User: A helix-borne tyrosine stands out in this site on a TIGR02301 family protein from Devosia. How does the starting antibody Fv meet it?

Target: MDAMARLFKAMIVMLTLGLSASPAMAIDPLYQREMERLAEIMGSLYFLQPLCKAGNTDWRAQMSDLISLDEPDEDRRQRLAGAFNGGYTAYARFHRACTPAAHEALTRLLAEAERTARDIHTRFAE

Starting Fv: VH: QVQLKQSGPGLVQPGGSLSITCTVSGFSLDYQHFHWVRQSPGKGLEWLGVIQANREITYNTPFTSRLSINKDNSKSQVFFKMNSLQSNDTAIYYCARVGNILDENLQYWGQGTLVTVSA VL: DIQMTQSPVILSVSPGERVSFSCRASQSITYNLHWYQQRTNGSPRLLIKYASSLQSGIPSRFSGSGSGTDFTLSINSVESEDIADYYCQQYLGDTMTFGAGTKLELK

Modelled complex:
């Protein structure tokens, strides 16, 4: 299990603890924008990773697990799902092979995913 | 509007093969998961398999040896082939599509293809 | 495989009555449970997704509830167009499975 998967699991635990504090409100959590960006990145990785044969992480399954633990209302769920789909289609429309540019994008997106997950963790502790 | 149209019905002899083409039309691009489900009086709704947007394929275990799913994104078509049909394979066969890549439910369904296996 | 058990097999009702359909999973599926309607000679039609979320275009008299293993579909006031078979479905893990269905018919 790579460092990214460990980071996602740690973030899930922290989100679970926080969600129990405000069950009655249909207001966006402070991390909603970061979660949408993370969803978008994971959608792009869902396309790029098999294209470039760059690992076996099931980014779709990871995102589904994250959403299940977040327990969003339908509006938030649709925004997260839309972000994931947008991240996928942004690359799937124009990339047919793992070019150097695609491989560079994959590397950069993995780094950004890690940073985004850390930002969610930090802002939730505030 | 997304519509799924399936190729025509089949009368298949025991041991024969079944091929169904599912064509997607409307505003949607073909970047989604496609599932195959059949319906029979004896077994009800039975999932057969999926081809994901990223082309990964999973077959329901009983069908792994005789089922083949594929797609051609440029033609907006999904293909289903099953071999070695027997009388208990008589059913209505459906293609179905998710609404979003993360969905685990089936929003769009084809009209169904009645397949009858008889001697 | 996760087995889905629906009860009852048949519901007979008069227009205007409230009805409930039961679906039980053989293990927890959290809220990953979806409901379909199938009219005679029609394809299945998605009604409720993720236990309680009404699909766009479905009348508000339909509702869903439950989590874990026990789920309920309800129609607050049955209309003649609601006569159909109703199925629950899950897809947690690698295998999608459906319940055997509940038939809704008029008295």
């Amino acid at each position: 299990m790579d460092a990214m998967a460990r980071l996602f699991k740690a973030m899930i635990v922290m989100l679970t603890l926080g969600l129990s504090a405000s069950p009655a409100m249909a207001i966006d959590p402070l991390y909603q924008r970061e979660m949408e960006r993370l969803a978008e990145i994971m959608g792009s990785l869902y396309f790029l990773q098999p294209l470039c044969k760059a690992g076996n992480t099931d980014w779709r399954a990871q995102m589904s697990d994250l959403i299940s633990l977040d327990e969003p209302d339908e509006d938030r769920r649709q925004r997260l799902a839309g972000a994931f789909n947008g991240g996928y289609t942004a690359y799937a429309r124009f990339h047919r092979a793992c070019t150097p540019a695609a491989h560079e994008a994959l590397t950069r997106l993995l780094a950004e995913a890690e940073r985004t997950a850390r930002d969610i963790h930090t802002r939730f502790a505030e | 509007q997304v519509q799924l149209k399936q190729s025509g019905p089949g009368l298949v002899q025991p041991g024969g093969s079944l091929s169904i083409t599912c064509t997607v039309s409307g505003f949607s691009l073909d970047y989604q998961h496609f599932h195959w489900v059949r319906q029979s009086p004896g077994k009800g709704l039975e999932w057969l398999g999926v081809i994901q947007a990223n082309r990964e394929i999973t077959y329901n275990t009983p069908f792994t040896s005789r089922l083949s799913i594929n797609k051609d994104n440029s033609k907006s078509q999904v293909f289903f082939k099953m071999n070695s049909l027997q009388s208990n394979d008589t059913a209505i066969y459906y293609c179905a599509r998710v609404g979003n890549i993360l969905d685990e439910n089936l929003q769009y369904w084809g009209q169904g293809t009645l397949v009858t296996v008889s001697a | 495989d996760i087995q889905m058990t629906q009860s009852p097999v048949i519901l007979s009702v008069s227009p205007g009555e409230r009805v409930s359909f039961s679906c039980r999973a053989s293990q927890s599926i959290t809220y990953n449970l979806h409901w379909y309607q199938q009219r005679t000679n029609g394809s299945p039609r998605l009604l409720i997704k993720y236990a309680s979320s009404l699909q766009s275009g479905i009348p508000s008299r339909f509702s869903g509830s439950g989590s874990g293993t026990d789920f309920t579909l309800s129609i607050n006031s049955v209309e003649s167009e609601d006569i159909a078979d109703y199925y629950c479905q899950q897809y947690l893990g690698d295998t999608m499975t459906f319940g055997a269905g509940t038939k809704l018919e008029l008295k």

Model: All structures and binding effects here are computed, not measured. Binder residues carry H: (heavy) or L: (light), target residues have no prefix, and numbering is sequential along each chain.

That tyrosine, Tyr88, lies against H:Tyr31, H:Ala53, H:Asn54 and H:Ile101. In CDR-H3, H:Ile101 and H:Leu102 cover Phe84, while H:Asp103 pairs with Arg77. The light chain reaches Ser68, Glu74 and Arg77. This design is our first template, meaning the best so far.

User: Is H:Q52M/H:I101S a downgrade from the template?

Model: Yes, a large predicted downgrade. In the template, H:Gln52 in CDR-H2 hydrogen-bonds to Tyr46, and H:Ile101 nestles among Tyr46, Phe84, Asn85 and Tyr88. The mutant cannot be placed reliably. Methionine lacks the amide and serine offers little hydrophobic surface, so either replacement could be responsible.

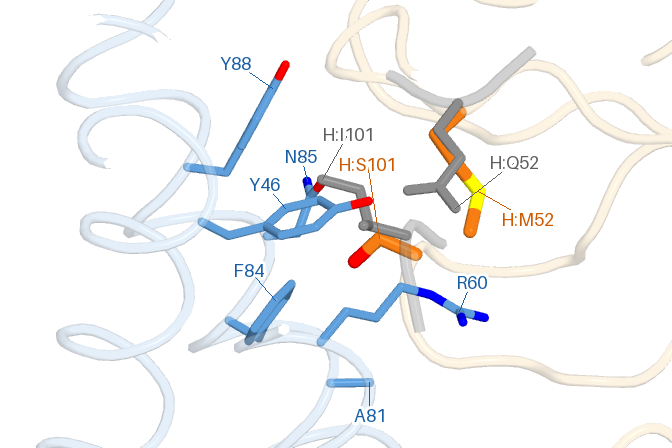
H:Q52M/H:I101S near Tyr46, Phe84 and Tyr88, with old side chains gray, new ones orange and target residues blue. Dashes in these pictures mark polar contacts in a single prediction; the text counts only contacts that most of the models share.

User: Which binds more tightly, H:N54I/H:L102R or the template?

Model: The template, by a wide predicted margin. Its H:Asn54 rests on Tyr46 and Tyr88, and H:Leu102 on Arg60, Met63, Ala81 and Phe84. No dependable binding mode emerges for the mutant. Burying a charge in that largely nonpolar patch is probably costly, though H:N54I may contribute.

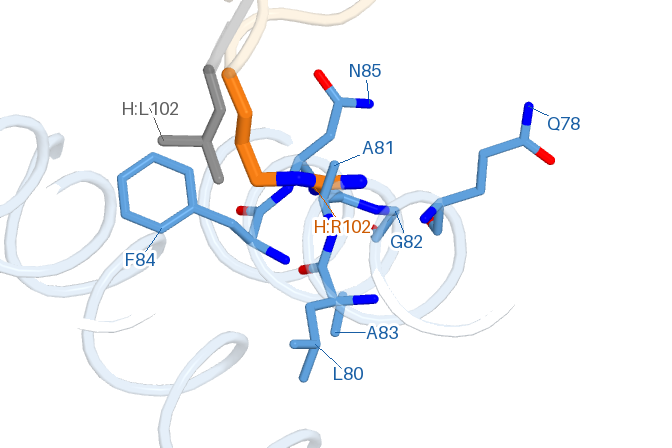
H:L102R, overlaid on the template's pose, near Leu80, Ala81 and Phe84.

User: Categorise H:H33T/H:L102F: affinity-enhancing, affinity-reducing or affinity-neutral.

Model: Strongly affinity-reducing, as modelled. H:His33 in CDR-H1 touches Tyr46 and hydrogen-bonds to Arg60. Threonine may fall short of them, and phenylalanine may crowd the leucine's space, but the mutant's placement is too uncertain to tell.

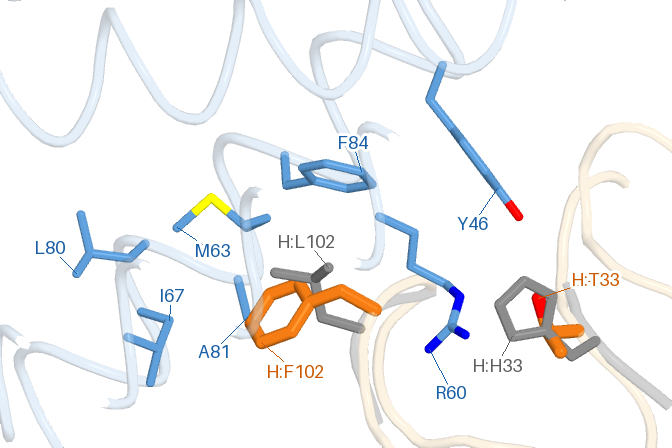
H:H33T/H:L102F with Tyr46, Arg60, Met63 and Phe84.

User: How would H:E104D change engagement with the target?

Model: Predicted engagement is about the same, so the template stays. This CDR-H3 glutamate grazes Arg60 and Ser64, and the shorter aspartate only Arg60. Elsewhere, L:Tyr31 gains packing against Glu71 while L:Ser53 loses it against Glu74.

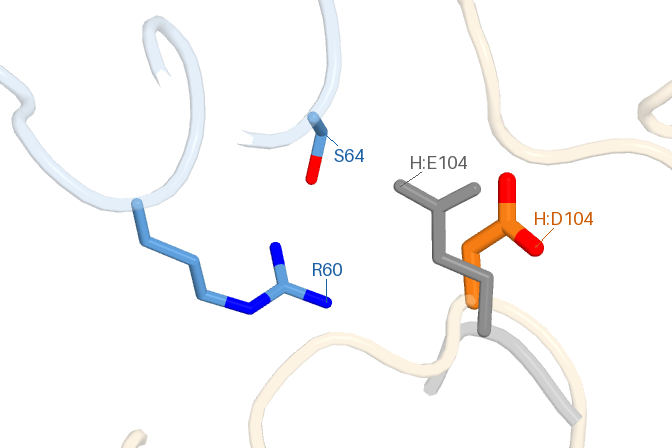
H:E104D beside Arg60 and Ser64.

User: If H:Y31F/H:I101F were made, would binding suffer?

Model: Yes, it is expected to suffer. H:Tyr31 in CDR-H1 lies on Tyr88 and Ala92, whereas H:Phe31 finds no lasting contact. H:Phe101 keeps isoleucine's packing partners but loses the backbone hydrogen bond to Arg60. Salt bridges to Glu74 and Arg77 also vanish. The bulkier ring may shift CDR-H3, although this mutant cannot separate the replacements.

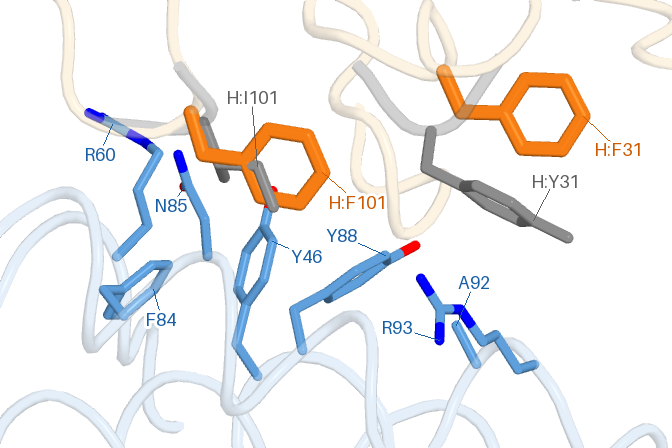
H:Y31F/H:I101F with Arg60, Phe84, Tyr88 and Ala92.

User: Should H:I101L/H:L102V be considered a downgrade?

Model: Yes, the prediction is a severe downgrade. Both original residues press against Phe84, and the mutant has no trustworthy docked arrangement. Both replacements are hydrophobic, suggesting that shape matters too: valine is shorter than leucine and branches nearer the backbone.

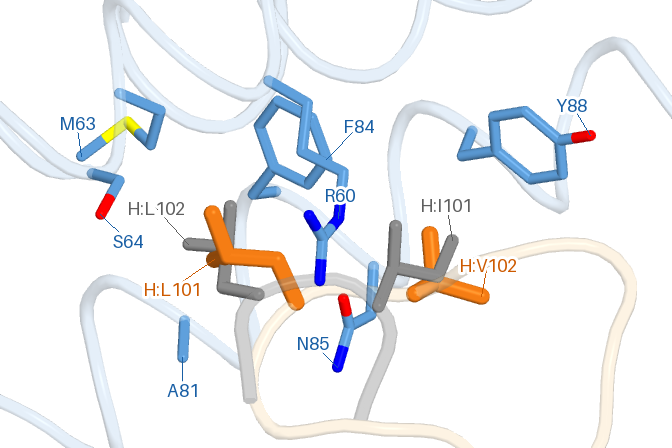
H:I101L/H:L102V among Met63, Ala81, Phe84 and Tyr88.

User: Compare H:L102Y with the template: which binds more tightly?

Model: The template is predicted to. Tyrosine retains Met63, Ala81 and Phe84 and adds Ser64 and Ile67, but leaves Arg60, and H:Asp103 loses its salt bridge to Arg77. Despite its reach, the large, polar-tipped ring seems to fit less well than leucine.

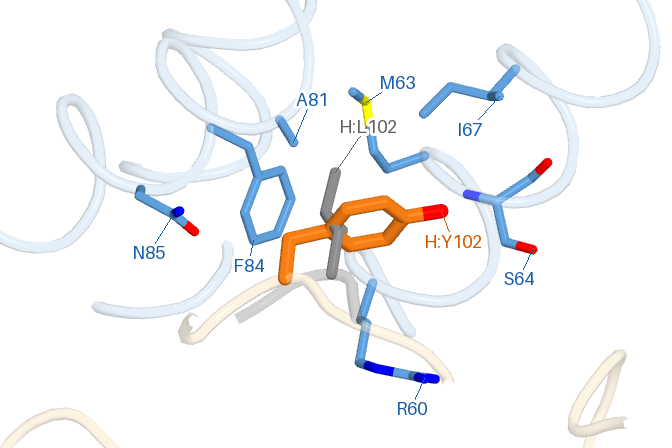
H:L102Y with Met63, Ser64, Ile67 and Phe84.

User: Does H:I101L/L:Y31T enhance affinity, reduce it or leave it alone?

Model: It enhances predicted affinity and becomes the template. H:Leu101 gives up Tyr46 but stays against Phe84, Asn85 and Tyr88, and its backbone hydrogen-bonds to Asn85 as well as Arg60. In CDR-L1, L:Tyr31 leans on Ser68, while threonine has no stable partner. The H:Asp103 salt bridge goes, but so does a potentially repulsive approach between L:Lys49 and Arg77.

Neither replacement earns sole credit, though leucine's acceptability here points to valine as the likelier problem in H:I101L/H:L102V.

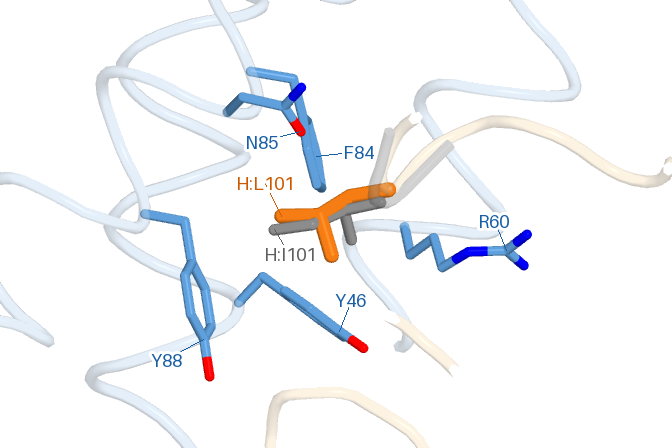
H:I101L with Arg60, Phe84, Asn85 and Tyr88.

User: How would H:L102Y change engagement on this template?

Model: It greatly weakens modelled engagement. Leucine sits against Met63, Ala81 and Phe84, and with tyrosine no convincing complex forms. Again, the patch appears poorly suited to a large ring.

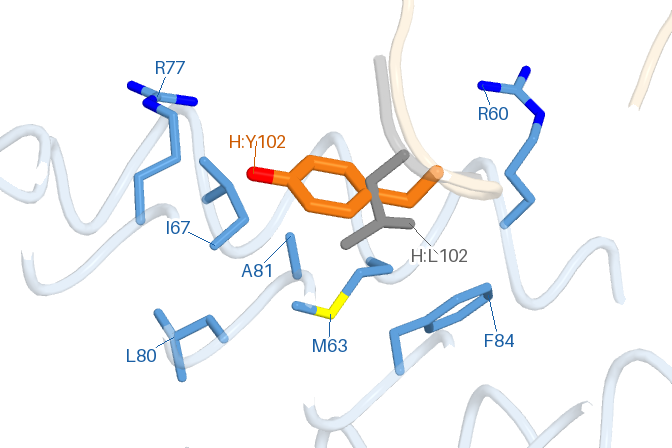
H:L102Y near Met63, Ile67, Ala81 and Phe84.

User: Would binding suffer with H:Y31F alone?

Model: No, predicted binding improves, and the replacement is kept. H:Tyr31 now contacts Tyr88 and Thr89; phenylalanine holds both and adds Arg93, while H:Asn54 gains Pro50. Dropping the hydroxyl may let the ring settle better against the helix. The earlier loss with H:Y31F/H:I101F therefore probably reflects H:I101F or the different template.

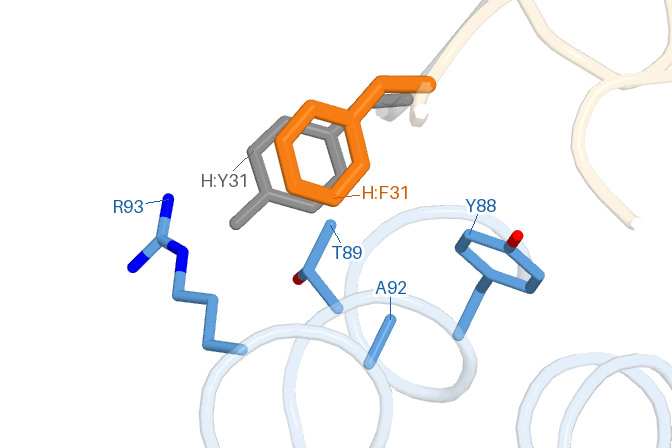
H:Y31F beside Tyr88, Thr89 and Arg93.

User: Does H:D30S/L:T30V count as a downgrade?

Model: Yes, a computed downgrade. The backbone of H:Asp30 in CDR-H1 hydrogen-bonds to Tyr88, while serine makes no persistent contact. L:Thr30 in CDR-L1 hydrogen-bonds to Ser68 and touches Glu71; valine, similarly shaped but without a hydroxyl, keeps only Glu71. Either loss could explain the result.

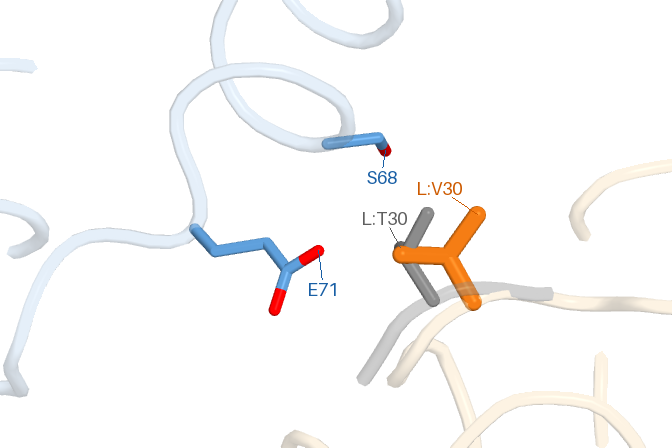
L:T30V beside Ser68 and Glu71.

User: Which holds the target more tightly, H:A53T/H:E104N or the template?

Model: Neither; the predictions look equivalent, and the template stays. In CDR-H2, H:Thr53 still touches Tyr88 and adds Tyr46, but lacks alanine's backbone hydrogen bond to Tyr88. H:Asn104 loses glutamate's glancing contacts, and H:Asp30 and H:Asn54 give up hydrogen bonds. The added packing may offset these losses.

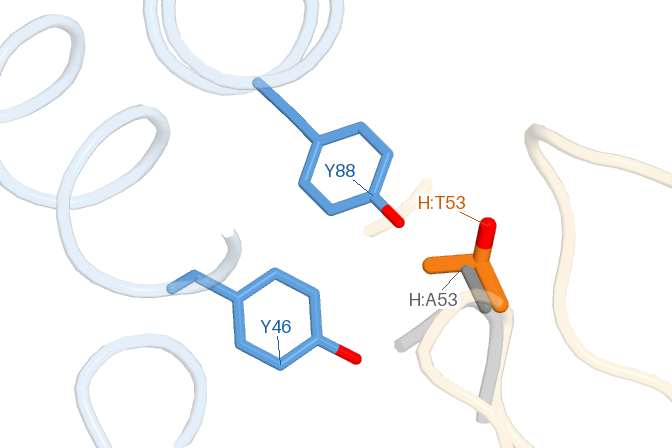
H:A53T with Tyr46 and Tyr88.

User: How would you categorise the effect of H:E104D/L:L92K on affinity?

Model: Affinity-enhancing in the predictions, so this becomes the template. H:Asp104 skims Arg60 and no longer Ser64. In CDR-L3, L:Leu92 brushes Asp65 and Ser68, and lysine only Asp65. Such faint contacts do not explain the gain. Lysine's attraction to Asp65 is plausible, especially as H:E104D alone is neutral on the starting template, but no mutant isolates L:L92K.

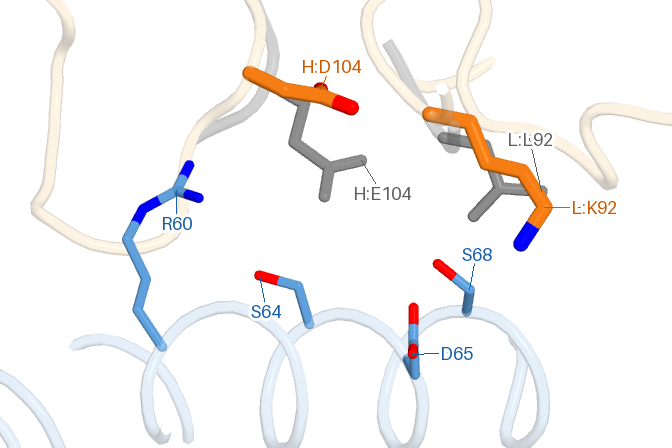
H:E104D/L:L92K near Arg60, Ser64, Asp65 and Ser68.

User: What would H:L101T/H:D103E do to engagement?

Model: It sharply weakens predicted engagement. H:Thr101 keeps Phe84 but loses leucine's contacts with Asn85 and Tyr88. Both positions lose their backbone hydrogen bonds to Arg60, and H:Glu103 bonds to Gln78 instead. Together, the replacements seem to unseat CDR-H3.

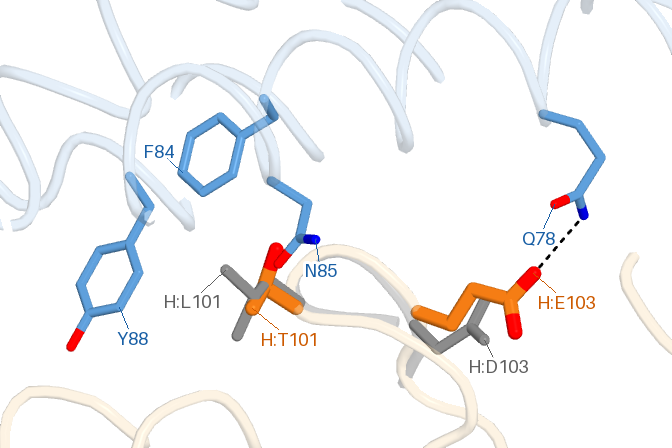
H:L101T/H:D103E with Gln78, Phe84, Asn85 and Tyr88.

User: Which design is best overall?

Model: The one carrying H:Y31F/H:I101L/H:E104D/L:Y31T/L:L92K. It is predicted to bind far better than the start, with a confidently modelled interface.

Final Fv: VH: QVQLKQSGPGLVQPGGSLSITCTVSGFSLDFQHFHWVRQSPGKGLEWLGVIQANREITYNTPFTSRLSINKDNSKSQVFFKMNSLQSNDTAIYYCARVGNLLDDNLQYWGQGTLVTVSA VL: DIQMTQSPVILSVSPGERVSFSCRASQSITTNLHWYQQRTNGSPRLLIKYASSLQSGIPSRFSGSGSGTDFTLSINSVESEDIADYYCQQYKGDTMTFGAGTKLELK

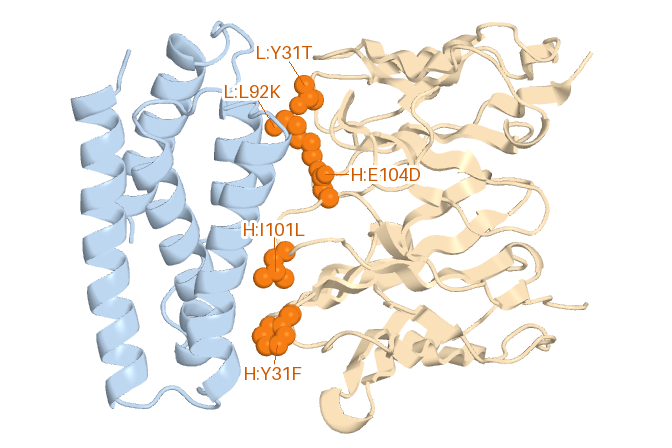
The final complex, with the target pale blue, the binder pale orange and side chains that differ from the start as orange spheres.

User: What does this target want from a binder?

Model: The predictions favor an aliphatic CDR-H3 core, with H:Leu101 against Phe84, Asn85 and Tyr88, and H:Leu102 against Met63, Ala81 and Phe84. That loop's backbone and H:His33 hydrogen-bond to Arg60. Alongside, they favor a nonpolar ring, H:Phe31, on Tyr88 and Thr89. The best design also keeps the amides of H:Gln52 and H:Asn54 bonded to Tyr46, and backbone hydrogen bonds to Tyr88.

At the rim, L:Lys49 and L:Ser53 engage Glu74, L:Tyr50 lies on Arg77, and L:Asn32 bonds to Ser68. A positive charge near Asp65 may help, while the salt bridge to Arg77 appears dispensable.

The predictions disfavor tyrosine in place of H:Leu102. Less certainly, because the evidence comes from paired replacements, they disfavor arginine, phenylalanine or valine there, small polar or aromatic residues in place of H:Leu101, and changes that break the backbone's hold on Arg60.